The target is a YbgC/YbaW family acyl-CoA thioester hydrolase from Butyrivibrio, with the sequence: MYNYERQVKYYETDKMGVVHHSNYIRWFEEARVEFMRDNDISYRHMEEEGIQIPVVSVSCKYKSPAKFDDDVIVKTWIKKFNGIIIELAYEVVDKNDGQIRVTGESSHCFVDDKTFKPINLKREREDLYNRFEKAAEE

The binder is a 118-residue nanobody, which starts as: EVQLQESGGGLVQAGGSLRLSCAASGSIDSILSTGWYRQAPGKQREVVAVIIREVATRYVDSVKGRFTISRDNAKNTVYLQMNSLKPEDTAVYYCNVWPLIPDLGEEWGKGTLVTVSS

Predicted starting complex, target first:
Amino acid sequence: MYNYERQVKYYETDKMGVVHHSNYIRWFEEARVEFMRDNDISYRHMEEEGIQIPVVSVSCKYKSPAKFDDDVIVKTWIKKFNGIIIELAYEVVDKNDGQIRVTGESSHCFVDDKTFKPINLKREREDLYNRFEKAAEE
Amino acid sequence: EVQLQESGGGLVQAGGSLRLSCAASGSIDSILSTGWYRQAPGKQREVVAVIIREVATRYVDSVKGRFTISRDNAKNTVYLQMNSLKPEDTAVYYCNVWPLIPDLGEEWGKGTLVTVSS
Repeated sequence: MYNYERQVKYYETDKMGVVHHSNYIRWFEEARVEFMRDNDISYRHMEEEGIQIPVVSVSCKYKSPAKFDDDVIVKTWIKKFNGIIIELAYEVVDKNDGQIRVTGESSHCFVDDKTFKPINLKREREDLYNRFEKAAEE
Repeated sequence: EVQLQESGGGLVQAGGSLRLSCAASGSIDSILSTGWYRQAPGKQREVVAVIIREVATRYVDSVKGRFTISRDNAKNTVYLQMNSLKPEDTAVYYCNVWPLIPDLGEEWGKGTLVTVSS
């Protein structure tokens, strides 16, 4: 599990100061990228090696609103990883009282940027596979 | 085991359209990826279009805006609508399926010939 802390920005809110629902998906991405970097997994490096990681699905369940100037924690962890598909889960909580704002999930596939075929990381990129597998244990 | 049957190939004049179909038979629990590849005479097989998990589509640049891949899950069939065909699109078109289970490999169809005359 990885904790990504951020402060709600004014441009992420409506005129009532409530976070627009679309921004939670952006926070998931921020948290996901930081989680991967913390595990020595760079999106840029993967792209340089010819690996694309398309988003297959993203979902959100809204529990309570976050507001401008709130401090939030986006908790991120791997639900499933089989070397071809990775499924992540997210939980956005208020930093001060731990109240749940949003829960979410995303699913991603590893594909070759030239053939668009799925990549089996276990067979074709074992070092990267091992990094993801270790990250899933945390 | 999955078997793939392509259809819809043929001879067409430049600017014309064809719709390729690939019907899958046998037991299919889950499909990660399905799509179309083509091989022109004396060339290597290349990707044309792919659907990942039934929603994420990818196209090679040379066909973007002209070709559309789609899938009918009820019929276990993937389609390639090819519009504005060019002589350079002449090739044998192969259907491909990649199962979700990591230990299973991809399956290929036998191919269907598309010839685009100028």

The site on the target combines strand residues, including Val56, Ile85 and Cys109, with loops bearing Pro54, Ile84, Val111 and the stretch from Thr115 to Asn120. Much of it is nonpolar, although Lys117 and the helical Arg123 add positive charge. Numbering is sequential along each chain and follows no antibody scheme. All structures and effects on binding described here come from calculation, and none has been measured. Each step mutates the baseline, the best design up to that point.

Step 1 combines Leu32Ile in CDR1 with Ile52Arg in CDR2. Leu32 lies against the target's Ile84, Ile85, Cys109 and Pro118, and Ile52 against its Cys109 and Val111. The predicted effect is negative. The complex cannot be modelled reliably, so the new contacts are unknown, but a charged arginine and a differently branched residue at 32 may both fit this nonpolar surface poorly.

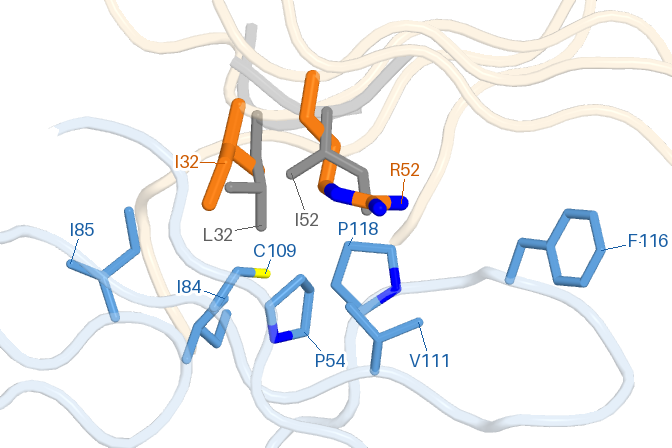
Leu32Ile and Ile52Arg, with old side chains in gray, new ones in orange and target residues, including Ile85, Cys109 and Val111, in blue. Each close-up shows one of several predicted models, with close polar atoms joined by dashes; some don't hold up in repeat predictions, and the text doesn't count them.

Step 2 makes Val50Ser and Ile52Pro, replacing residues that touch the target's Phe116 and its Cys109 and Val111, respectively. The pair is predicted to weaken binding, and the binder's placement is uncertain. Serine gives up nonpolar surface and proline restricts the backbone, so either could be responsible.

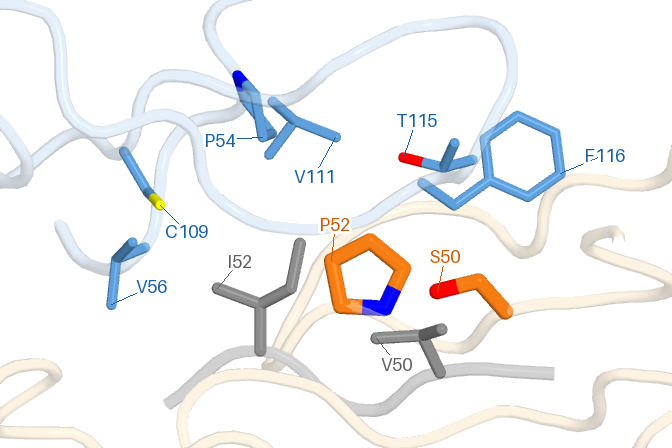
Val50Ser and Ile52Pro with target residues Cys109, Val111 and Phe116.

Step 3 pairs Leu32Pro with Pro102Leu in CDR3. Leu32 occupies the patch around the target's Ile85, while Pro102 contacts its Asn82 and Ile84 and makes a backbone hydrogen bond to its Asn120. The calculation disfavors the change and yields no dependable structure. Adding one proline and removing another may reshape both loops.

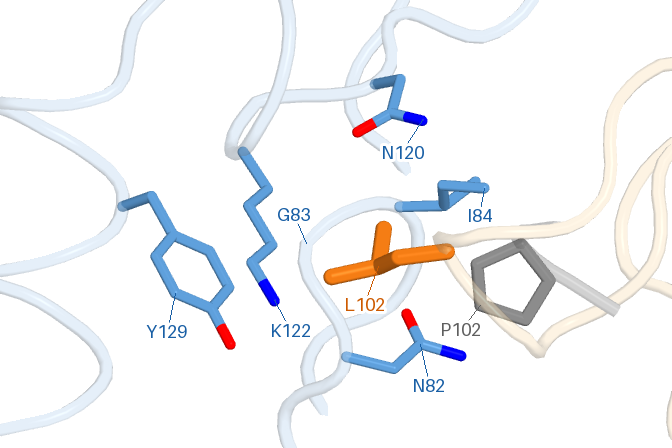
Pro102Leu with target residues Asn82, Ile84 and Asn120.

Step 4 introduces Trp98Leu and Glu106Tyr. Trp98 rests on the target's Pro118, and Glu106 forms a salt bridge with its Lys117. Binding is predicted to weaken. No trustworthy model shows the new contacts, although tyrosine cannot preserve the charge pairing, which is one possible cost.

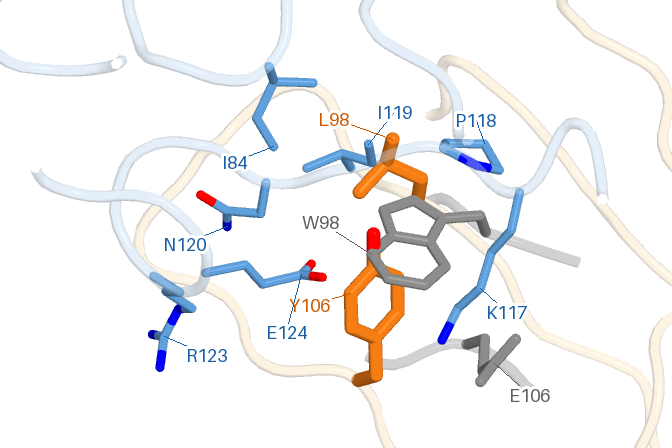
Trp98Leu and Glu106Tyr with target residues Lys117 and Pro118.

In step 5, Arg58Thr alters a residue lying on the target's Phe116, and Glu106Gln alters the partner of its Lys117. The predicted effect is negative, with the binding geometry unresolved. Threonine may be too short to cover the aromatic ring, and glutamine keeps the shape of glutamate without its charge.

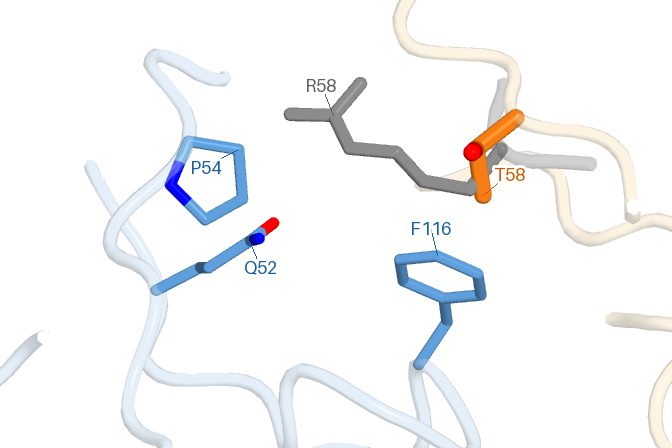
Arg58Thr with target residues Gln52, Pro54 and Phe116.

Step 6 brings together Trp98Val, Pro102Asp and Leu104Gly. Trp98 touches the target's Pro118, Pro102 meets its Asn82, Ile84 and Asn120, and Leu104 has no persistent partner. Predicted binding is essentially unchanged, and the mutations are not kept. Val98 still reaches Pro118, Asp102 trades the proline's contacts for a backbone hydrogen bond with the target's Arg123, and Gly104 grazes that arginine. Losses and gains may roughly cancel.

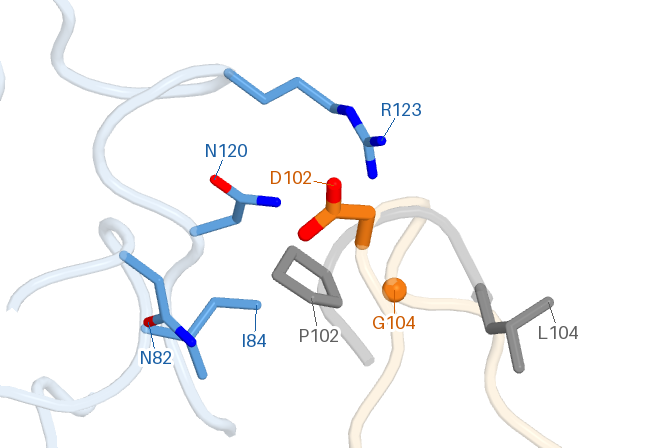
Pro102Asp and Leu104Gly with target residues Ile84, Asn120 and Arg123.

Step 7 tests Ile52Val, Arg53Glu and Tyr59Leu. Ile52 sits on the target's Cys109 and Val111, Arg53 leans on its Val56, and Tyr59 only brushes its Phe116. The set is disfavored by the calculation, and no reliable arrangement emerges. Shortening residue 52 may loosen the packing, though the charge reversal at 53 could also matter.

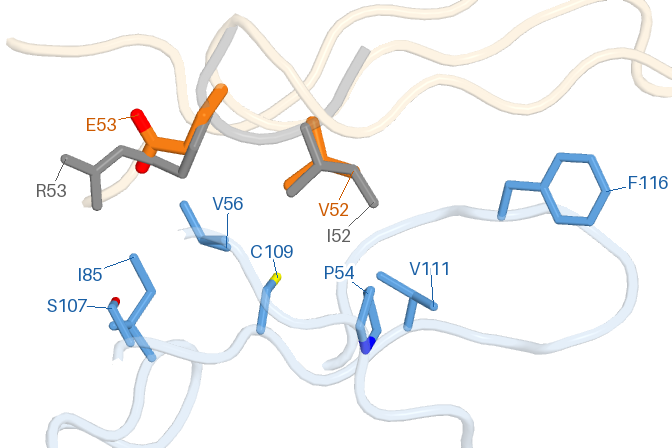
Ile52Val and Arg53Glu with target residues Val56, Cys109 and Val111.

Step 8 applies Ser33Val, Val55Ile and Arg58Met to what is still the starting design. Ser33 contacts the target's Pro118, Val55 skims its Val56, and Arg58 lies on its Phe116. The combination is predicted to strengthen binding and becomes the baseline. Val33 and Ile55 keep their predecessors' contacts, while Met58 reaches the target's Val111 as well as Phe116. Elsewhere, Ile52 gains the target's Pro54 and Val56, Asp103 forms a salt bridge with its Arg123, and Leu100 leaves its Ile85. A better match of nonpolar surfaces is a likely reason, although no single mutation can be credited.

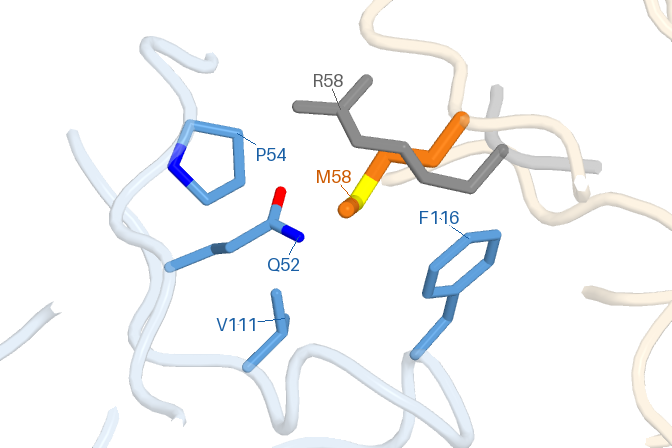
Arg58Met with target residues Pro54, Val111 and Phe116.

Step 9 consists of Ile55Pro, at the light contact with the target's Val56, and Asp103Glu, at the salt bridge with its Arg123. The predicted effect is negative. Pro55 has no lasting contact, Glu103 only grazes Arg123, and the binder's Leu32 loses the target's Pro118. Since glutamate retains the charge, the salt bridge may depend on side-chain length, but the proline could also contribute to the decline.

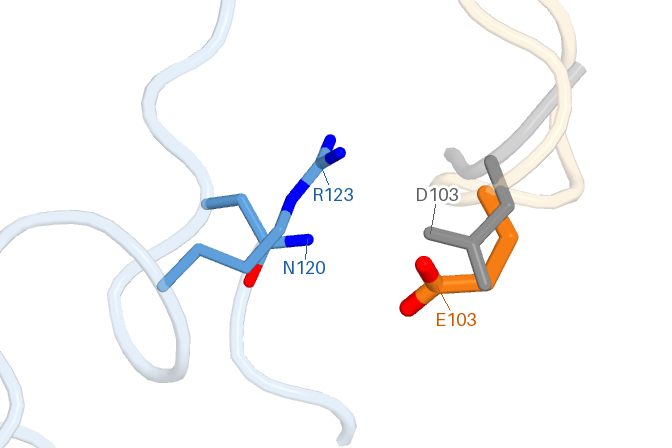
Asp103Glu with target residues Asn120 and Arg123.

Step 10 joins Pro102Leu with Glu106Trp. In this baseline, Pro102 touches the target's Ile84 and Glu106 pairs with its Lys117. The calculation disfavors the result. Leu102 spreads across the target's Ile84, Pro118, Ile119 and Asn120, and Leu100 regains its Ile85, but Trp106 finds no stable partner and the binder's Tyr37 no longer lies against Lys117. The losses around the lysine may outweigh the added packing.

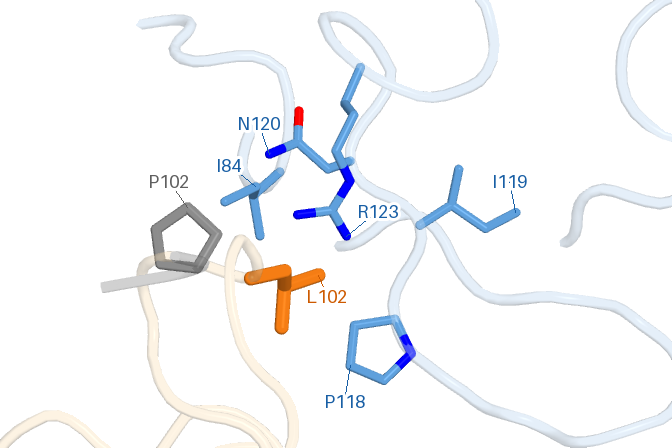
Pro102Leu with target residues Ile84, Pro118, Ile119 and Asn120.

Step 11 makes Arg53Gly, Met58Leu and Trp98Ile. Arg53 contacts the target's Val56, Met58 its Val111 and Phe116, and Trp98 its Pro118. The predicted effect is about neutral, so the baseline stands. Gly53 gives up Val56 and Leu58 keeps only Phe116, whereas Ile98 touches both Lys117 and Pro118. The binder's Leu100 settles on the target's Ile84, Ile85 and Cys109 as Leu32 withdraws from Ile85 and Pro118, suggesting that CDR3 compensates for the other loops.

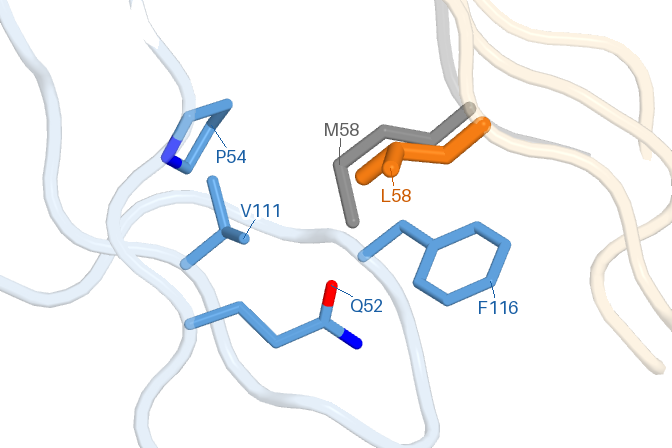
Met58Leu with target residues Pro54, Val111 and Phe116.

Step 12 introduces Ser30Gly and Pro99Phe, at positions with no regular contact with the target. The predicted effect is positive, and both are carried forward. Neither new residue engages the target. However, the binder's Leu100 and Leu104 replace Pro102 against the target's Ile84, Asp103 gains a hydrogen bond to its Asn120, and Leu32 loses its Pro118. The benefit is probably indirect, arising from altered loop conformation.

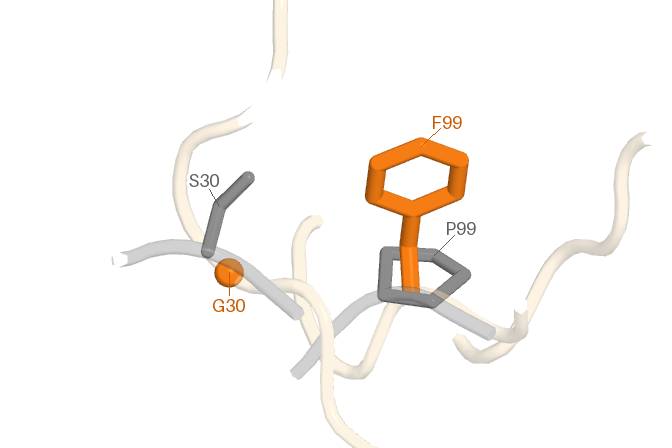
Ser30Gly and Pro99Phe, with no target residue near enough to be drawn.

Step 13 combines Arg53Tyr, Met58Leu and Glu106Arg. Arg53 rests on the target's Val56, Met58 now spans its Gln52, Pro54, Val111 and Phe116, and Glu106 pairs with its Lys117. These mutations are predicted to weaken binding. Tyr53 retains Val56, but Leu58 holds only Phe116 and Arg106 has no settled contact. The binder's Tyr37 loses both Lys117 and a hydrogen bond to the target's Thr115 backbone, although Val60 picks up the target's Phe116 and Leu100 its Ile85. Leucine's shorter reach and a positive charge near the lysine are plausible costs.

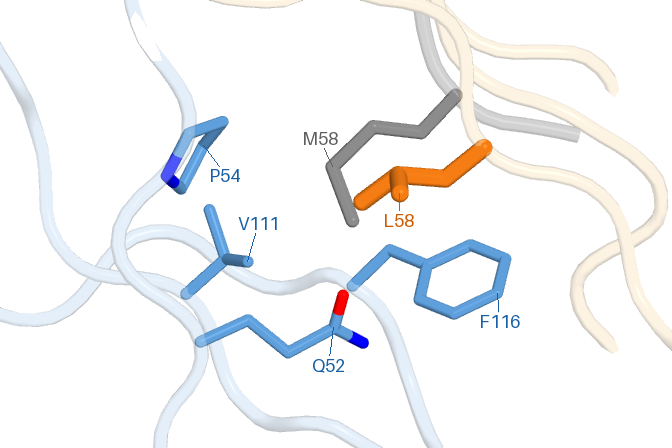
Met58Leu with target residues Gln52, Pro54, Val111 and Phe116.

Step 14 tests Arg53Leu, Thr57Ile and Trp98Ile. Arg53 touches the target's Val56, Trp98 covers its Lys117 and Pro118, and Thr57 lacks a consistent partner. The predicted effect is negative. Each replacement keeps the same contact pattern, while Ile52 loses the target's Pro54 and Leu32 recovers its Pro118. These small shifts do not clearly explain the result.

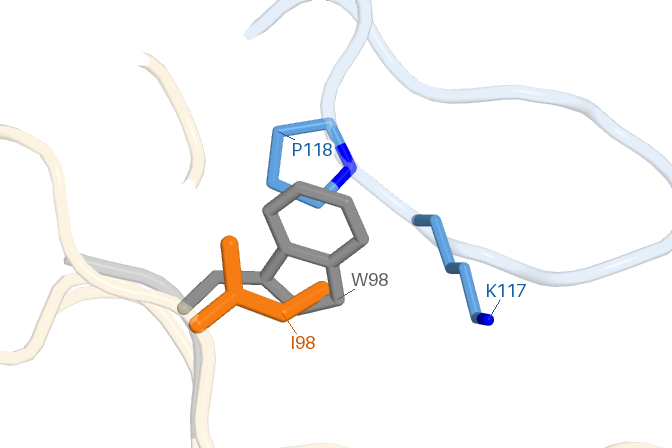
Trp98Ile with target residues Lys117 and Pro118.

Step 15 makes Ile101Gly and Gly105Trp, at CDR3 positions that have no sustained contact with the target. The pair is favored by the calculation and enters the baseline. Neither new residue acquires a partner, and the salt bridge from Glu106 to the target's Lys117 disappears. The contacts do not account for the gain, which might reflect a change in the loop's preferred shape.

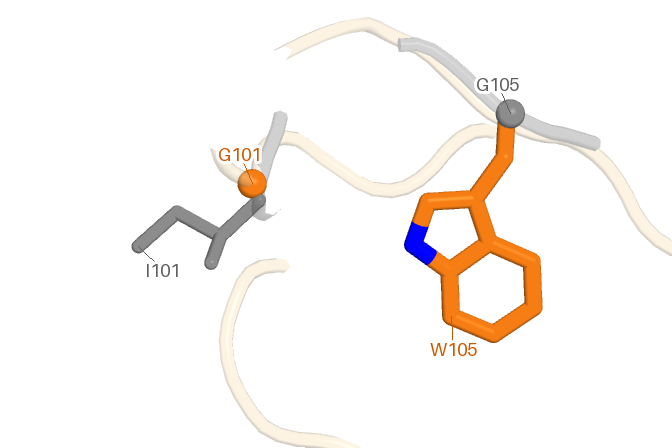
Ile101Gly and Gly105Trp, with no target residue close enough to appear.

Step 16 introduces Thr34Glu, Glu54Gly and Ile55Thr, replacing residues that do not consistently touch the target in this baseline. Binding is predicted to strengthen, and the mutations are kept. Thr55 forms a hydrogen bond to the backbone of the target's Val56, while Glu34 and Gly54 stay out of regular contact. Leu32 also gains the target's Ile85, and Ile52 its Val56. Threonine offers a hydroxyl that valine, isoleucine and proline lack, and the neighboring glycine may help position it, although their contributions cannot be separated.

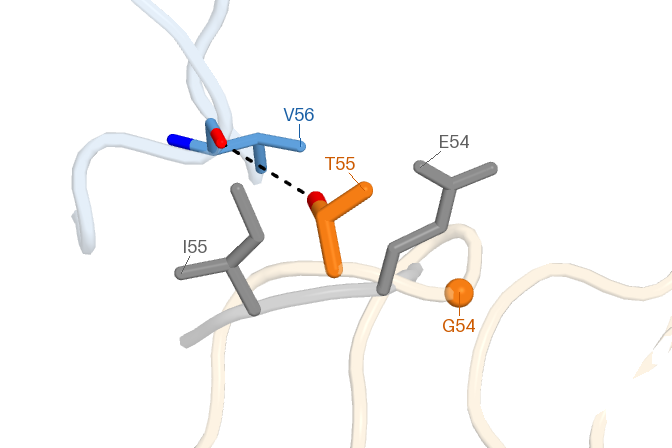
Ile55Thr and Glu54Gly with target residue Val56.

The design from step 16 is the best overall, and its predicted binding is far better than that of the starting nanobody. It carries Ser30Gly, Ser33Val, Thr34Glu, Glu54Gly, Val55Thr, Arg58Met, Pro99Phe, Ile101Gly and Gly105Trp, and its interface is modelled with confidence.

Its sequence is: EVQLQESGGGLVQAGGSLRLSCAASGSIDGILVEGWYRQAPGKQREVVAVIIRGTATMYVDSVKGRFTISRDNAKNTVYLQMNSLKPEDTAVYYCNVWFLGPDLWEEWGKGTLVTVSS

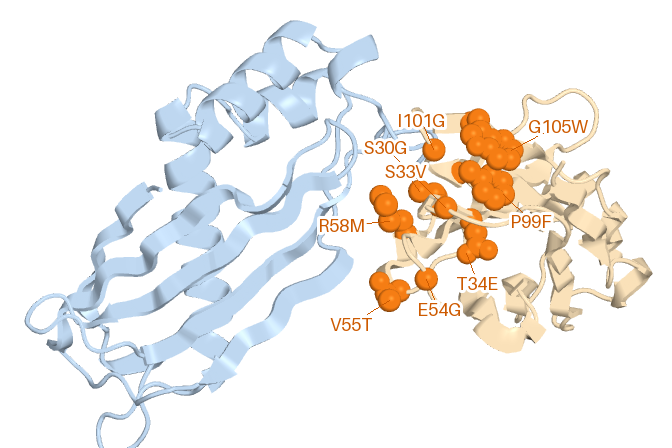
The whole final complex, with the target in pale blue, the binder in pale orange and side chains that differ from the start as orange spheres.

Against this target, the predictions favor broad nonpolar coverage. The binder's Val47, Val50 and a long, flexible Met58 gather around the target's Phe116, with the methionine extending to its Pro54 and Val111. Ile52 covers the target's Pro54, Val56 and Cys109, while the binder's Leu32, Val33, Trp98, Leu100 and Leu104 share the surface formed by Ile84, Ile85 and Pro118. Specific polar contacts complete the interface: Tyr37 and Thr55 hydrogen-bond to the target's backbone at Thr115 and Val56, Arg53 pairs with its Glu87, and the short acidic Asp103 engages its Asn120 and Arg123. Mutations at loop positions outside the interface can also be favorable.

The predictions argue against replacing the binder's Leu32, Ile52 or Glu106, lengthening Asp103, or placing serine at 50 or leucine at 102. Each of these warnings rests on combined mutations, and the Glu106 salt bridge itself appears dispensable. Positions 53 and 98 accept smaller residues in some combinations, but with no predicted gain.